Reading a minibinder's interface with an integration host factor-like protein

The target was an integration host factor-like helix-two turn-helix domain-containing protein from an unclassified Pseudonocardia, possibly just one domain of it.

Target sequence: MALPHLAANERAAALDKALAARRERAAVKARLRRSETSVEDVLNQAQTNDALQQIKVVELLLALPNFGNHRATALMQRLRIAPNRRIRGLGRRQREALRIEYPRP

The binder was a 72-residue minibinder with three helices.

Starting sequence: MSEAEELLLDTLWNTFKIFKEKVRRGQGAEVREDLRMHIEYIRRAIRASSPEMAEDLRFLLREAEELLREIE

Backbone model:
Amino acid sequence: MALPHLAANERAAALDKALAARRERAAVKARLRRSETSVEDVLNQAQTNDALQQIKVVELLLALPNFGNHRATALMQRLRIAPNRRIRGLGRRQREALRIEYPRP
Amino acid sequence: MSEAEELLLDTLWNTFKIFKEKVRRGQGAEVREDLRMHIEYIRRAIRASSPEMAEDLRFLLREAEELLREIE
Repeated sequence: MALPHLAANERAAALDKALAARRERAAVKARLRRSETSVEDVLNQAQTNDALQQIKVVELLLALPNFGNHRATALMQRLRIAPNRRIRGLGRRQREALRIEYPRP
Repeated sequence: MSEAEELLLDTLWNTFKIFKEKVRRGQGAEVREDLRMHIEYIRRAIRASSPEMAEDLRFLLREAEELLREIE
């Protein structure tokens, strides 16, 4: 990755943070799969965590146990959430709707 | 999106966050031209990207342009 408008150490730091963010997102999705966290908890954590802001909503839903593509697509269509939408792109109403649908147990 | 596209997007976001932090510290004048270069890079990347990647890059572009306006 060539970003010549940054110093070399800043380019390395940006890449390191990007790789760490990808690992963090994978870990959160794994916790969702294992029912160790909830959609509501992830949305709340994302308010102060840029790495989680980058998670695609469809990927968030598909991480839930027994939640397939048809259910995820239907839910996102009903809530008017674009197919590629990431958490950072959700409006307040869309966030609240997801919290209500998938609250903490 | 591919893993390569995801990594590039994340790297461009983290690069933008470096600029945002420098502006927050009062170093806006020092980074103004570098931020303009980053914005142009994003614009070029949009034209070369898949529709999914372009959508994400347009979001980043709006954020970067707003930051530039803060320091102009």

The site took in the target's N-terminal loop (M1 to L6), a helical face running from E10 to R25, and a largely polar patch including D50, Q54, K56, N84, R86 and R88. Every structure and binding outcome here was computed, not measured. Each variant was compared with its parent, the best design up to that point.

The first variant combined D10G and D56E, and its predicted interaction with the target suffered badly. In the parent, D10 on helix 1 had lain against target A18 and formed a salt bridge with R25, while D56 on helix 3 had paired with target R86. The variant could not be placed reliably on the target. Glycine removes a charge and tends to destabilize helices, and glutamate moves a charge outward, so either replacement could have been responsible.

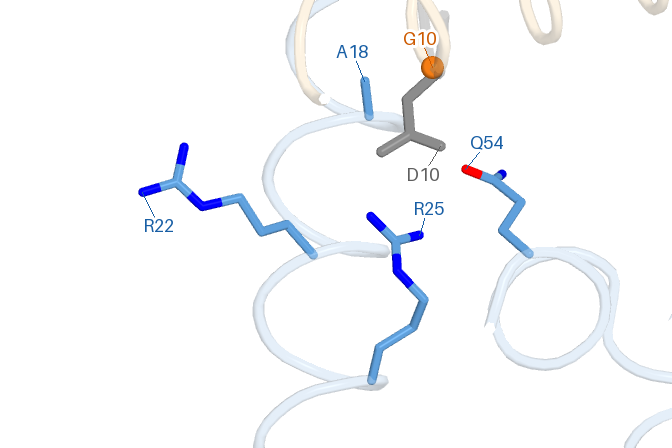
D10G is shown near target A18, R22, R25 and Q54, with the old side chain gray, the new one orange and target residues blue. Only one of the repeated predictions is pictured each time, with dashes for its possible hydrogen bonds; the text goes by what most predictions agree on, which may be fewer bonds.

L12N, on helix 1, made the binder bind no differently in the prediction. Leucine had only grazed target L3, and asparagine found no lasting partner. Binder T11 picked up L3, while binder H38 lost its hold on target H5. Position 12 seemed to contribute little, and the parent was retained.

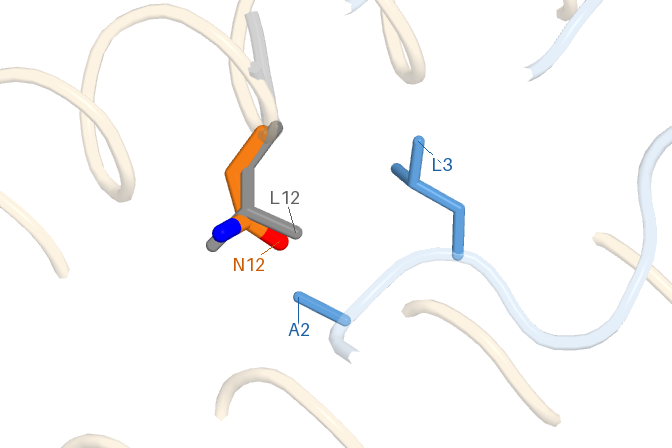
L12N is shown with target A2 and L3.

T11V with L12H was a gain for predicted binding. Threonine 11 had rested on target M1, whereas valine packed against target L15, and H12 made no stable contact. Exchanging a hydroxyl for a methyl plausibly suited the nonpolar leucine, though the valine was never tested alone. Both replacements were carried forward.

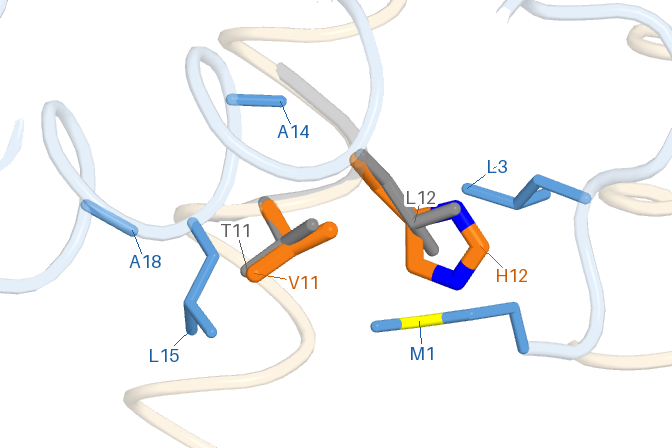
T11V and L12H are shown with target M1, L3, A14, L15 and A18.

The complex bearing N14Q was predicted to be much tighter than the parent's. Asparagine, on helix 1, had touched target A14 and K17. Glutamine kept both and also reached A18. Its extra methylene probably let it cover more of this alanine-rich face while remaining uncharged. This variant became the parent.

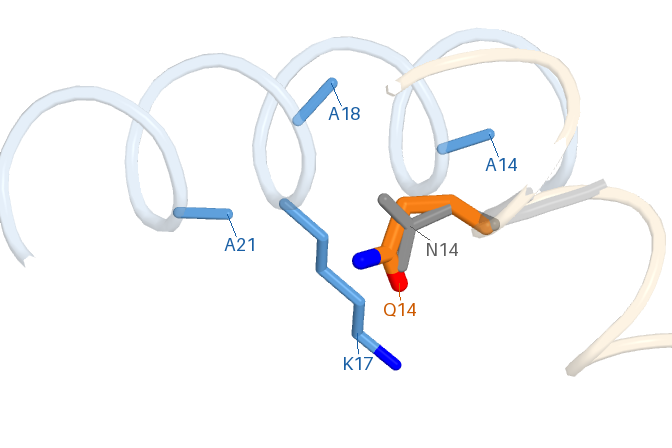
N14Q is shown with target A14, K17, A18 and A21.

With E6I and L7M, both on helix 1, modelled binding deteriorated sharply. Binder E6 had formed salt bridges with target K56 and R86, but isoleucine merely brushed R22 and R25. Methionine 7 kept leucine's contacts with target L15 and L19 and traded R22 for A18, while binder V11 lost L15. New contacts from binder W13 to target Q54 and binder D56 to target R88 evidently did not compensate. Removing an acid from between two basic residues was the likelier cause, although the methionine may have shared the blame.

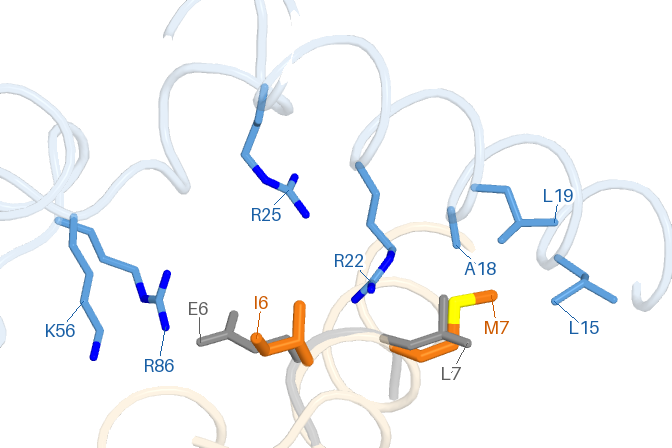
L7M and E6I are shown with target L15, A18, L19, R22, R25, K56 and R86.

Predicted affinity after K22I turned out far lower. The helix 1 lysine had formed a salt bridge with target E10, and isoleucine, shorter and uncharged, found nothing to replace it. Farther away, binder L7 lost target L15 and binder W13 lost target R88, although binder D56 gained a bridge to R88. This lone replacement suggested that the charge pair helped seat the whole helix.

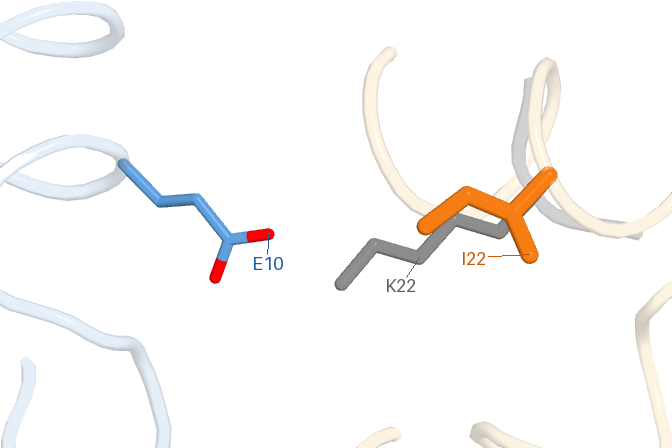
K22I is shown with target E10.

The interaction of the F19A and D56E variant with the target was predicted to suffer greatly. Binder F19, on helix 1, had packed against target H5 and L6, and alanine held neither. Binder H38 also lost its hydrogen bond to H5, and binder L7 lost target L15. E56 kept target R86 and added a salt bridge to R88. The contacts pointed to the missing aromatic ring, but D56E had now appeared in two large losses and could not be cleared.

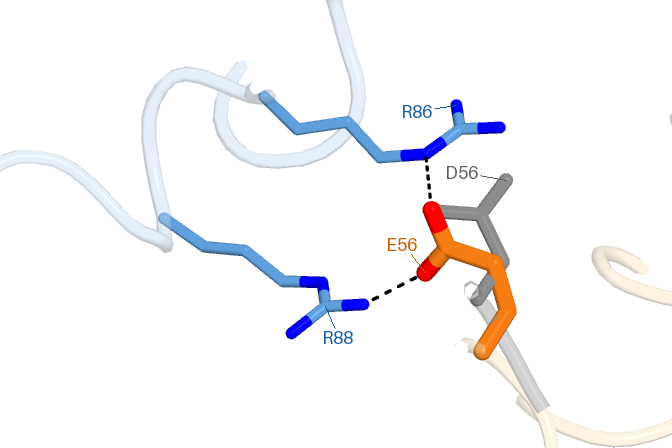
D56E is shown with target R86 and R88.

L8A and T15S together made the binder bind better in the model. On helix 1, L8 had just reached target M1, and alanine had no persistent contact. T15 had packed on target L3 and L6, whereas serine only skimmed those residues and A14. The contacts thinned, so they did not explain the gain. Both replacements passed into the new parent.

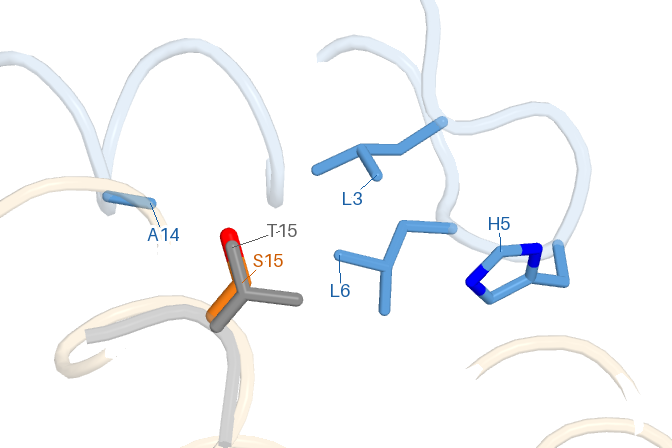
T15S is shown with target L3, H5, L6 and A14.

M37L was a non-event for predicted binding. Methionine on helix 2 had packed against target H5, and leucine touched it only lightly. Binder F19, D34 and H38 also met that histidine in the parent, which may have made one weaker contact affordable. The replacement was not kept.

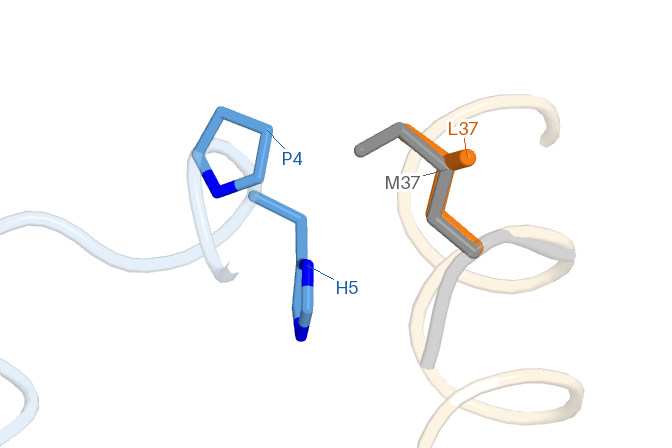
M37L is shown with target P4 and H5.

The complex carrying D34S and F59L was predicted to be about as tight as the parent's. Serine 34, on helix 2, retained only a trace of aspartate's contact with target H5. Leucine 59, on helix 3, packed on target R88 as phenylalanine had, and binder W13 gained a hydrogen bond to target Q54. An aliphatic side chain apparently could stand in for the ring beside this arginine. The parent stayed.

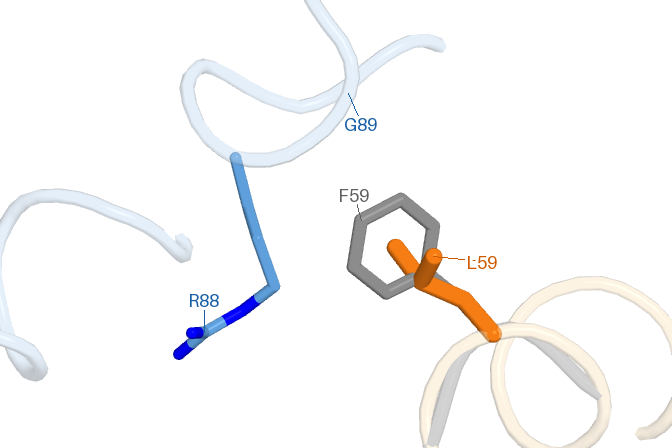
F59L is shown with target R88 and G89.

With S15H and E52R, computed binding held steady. Histidine 15 packed on target L6, which serine had only skimmed, and binder L7 gained target A18. On helix 3, arginine 52 kept glutamate's packing on target N84 but turned a salt bridge with target K56 into a meeting of like charges. Either that bridge mattered little or the added packing offset its loss. Neither replacement was adopted.

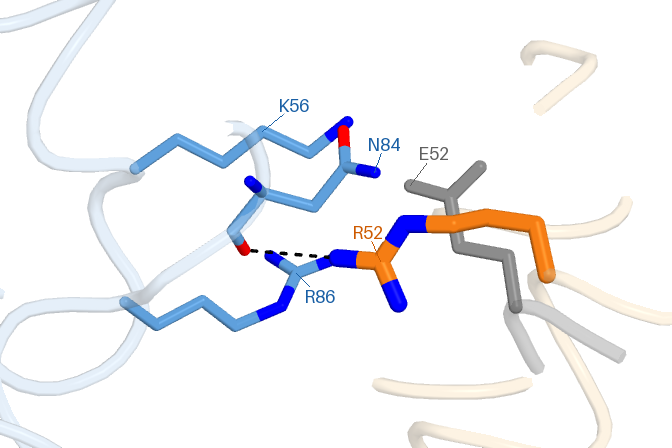
E52R is shown with target K56, N84 and R86.

Predicted affinity following K17I was essentially unchanged. In the parent, this helix 1 lysine lay against target D50 without the salt bridge seen in the starting design. Isoleucine packed there too, and binder Y41 gained target A2. The charge therefore seemed dispensable, unlike that of binder K22, but the parent kept its lysine.

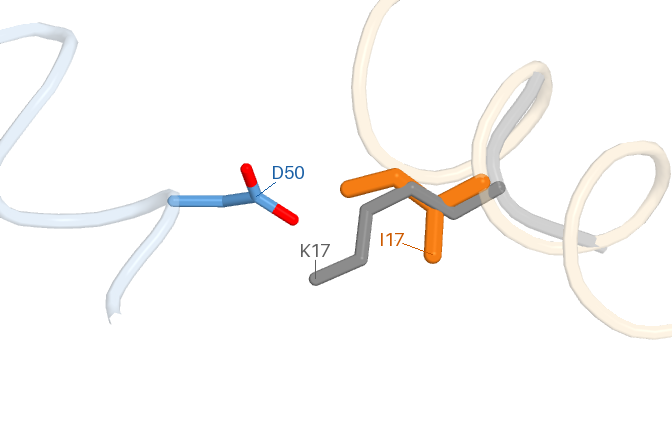
K17I is shown with target D50.

The modelled interaction was unaffected by H38F. Histidine on helix 2 had both packed against target H5 and hydrogen bonded to it, while phenylalanine kept only the packing. A ring without the hydrogen bond appeared sufficient, and the parent remained in place.

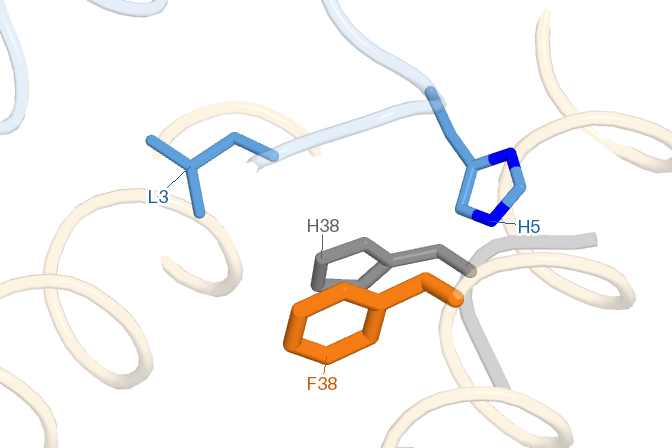
H38F is shown with target L3 and H5.

A8I left the binder predicted to bind much as before, and it was not kept. Neither alanine nor isoleucine held a steady contact with the target. Since restoring bulk cost nothing evident, the earlier gain from L8A and T15S was hard to attribute simply to a smaller residue at position 8.

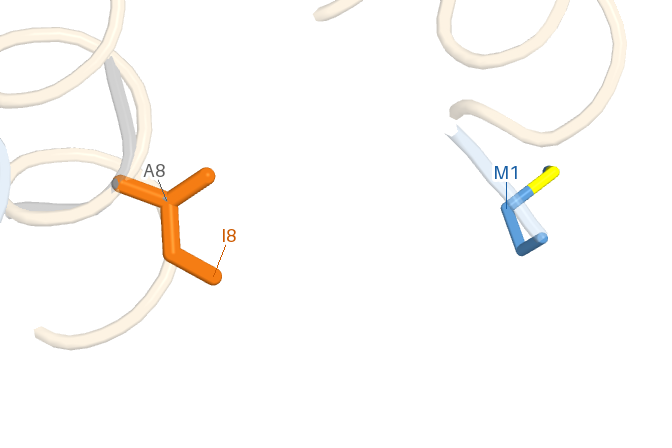
A8I is shown with target M1.

Q14K with Y41L was a loss for predicted binding. Lysine 14 kept glutamine's contacts with target A14, K17 and A18, but brought a positive charge beside target K17. On helix 2, tyrosine 41 had covered target M1, L3 and H5, whereas leucine reached only H5. Binder E6 also lost its bridge to target K56. Charge repulsion and reduced coverage of the loop were both plausible causes, and this variant could not separate them.

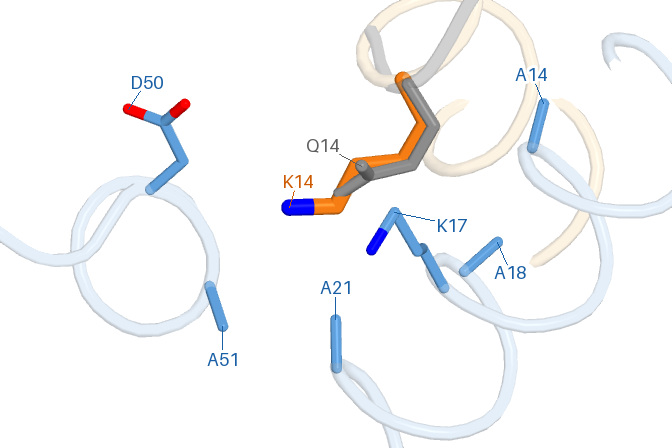
Q14K is shown with target A14, K17, A18, A21, D50 and A51.

The complex bearing W13Q and E52H was predicted to be looser than the parent's. Tryptophan 13, on helix 1, had packed on target R88, while glutamine instead hydrogen bonded to target Q54. Histidine 52 hydrogen bonded to target N84 but lacked the bridge to K56. Binder D10 and D56 gained polar contacts, yet binder L7 lost target L15, and binder H38 and Y41 loosened their hold on the N-terminal loop. Because the K56 bridge had been lost before without evident cost, the missing tryptophan was the stronger suspect, though it was not isolated.

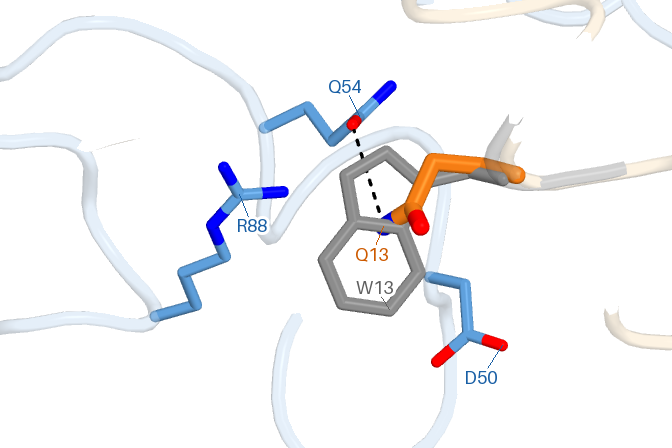
W13Q is shown with target D50, Q54 and R88.

The best design overall was the one produced by L8A and T15S, which also carried T11V, L12H and N14Q. It was predicted to bind far better than the starting design, with a confidently modelled interface.

Final sequence: MSEAEELALDVHWQSFKIFKEKVRRGQGAEVREDLRMHIEYIRRAIRASSPEMAEDLRFLLREAEELLREIE

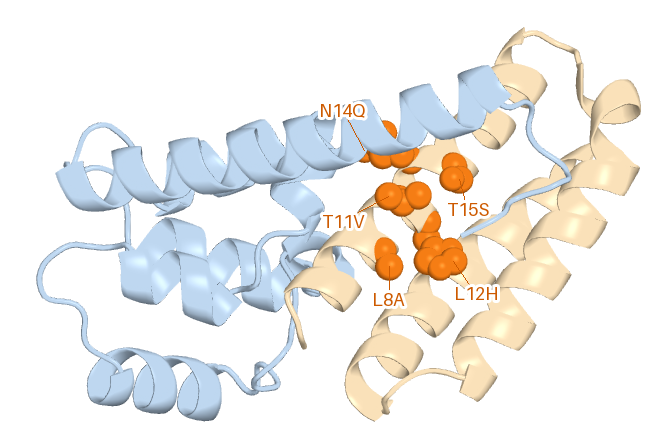
The final complex is shown with the target pale blue, the binder pale orange and the side chains that differ from the start as orange spheres.

The predictions favored a binder whose first helix matched the target's helical face, with nonpolar residues at its center and complementary charges on either side. Single replacements gave the firmest advice: glutamine at binder position 14, across target A14, K17 and A18, and lysine at 22, opposite target E10. Paired replacements and contacts further supported L7 and V11 against target L15, and acids at 6, 10 and 56 facing target R22, R25, K56 and R86. They also supported large aromatic residues, with F19 and Y41 on the N-terminal loop and W13 on target R88.

Binder positions 8, 12, 17, 37 and 38 tolerated the single replacements tried, and 34 and 59 tolerated a joint change. The predictions argued most directly against replacing the lysine at 22 with a nonpolar residue. Less certainly, they argued against removing the acids at 6 and 10, lengthening D56, shrinking the aromatics at 13, 19 and 41, or placing a positive charge at 14.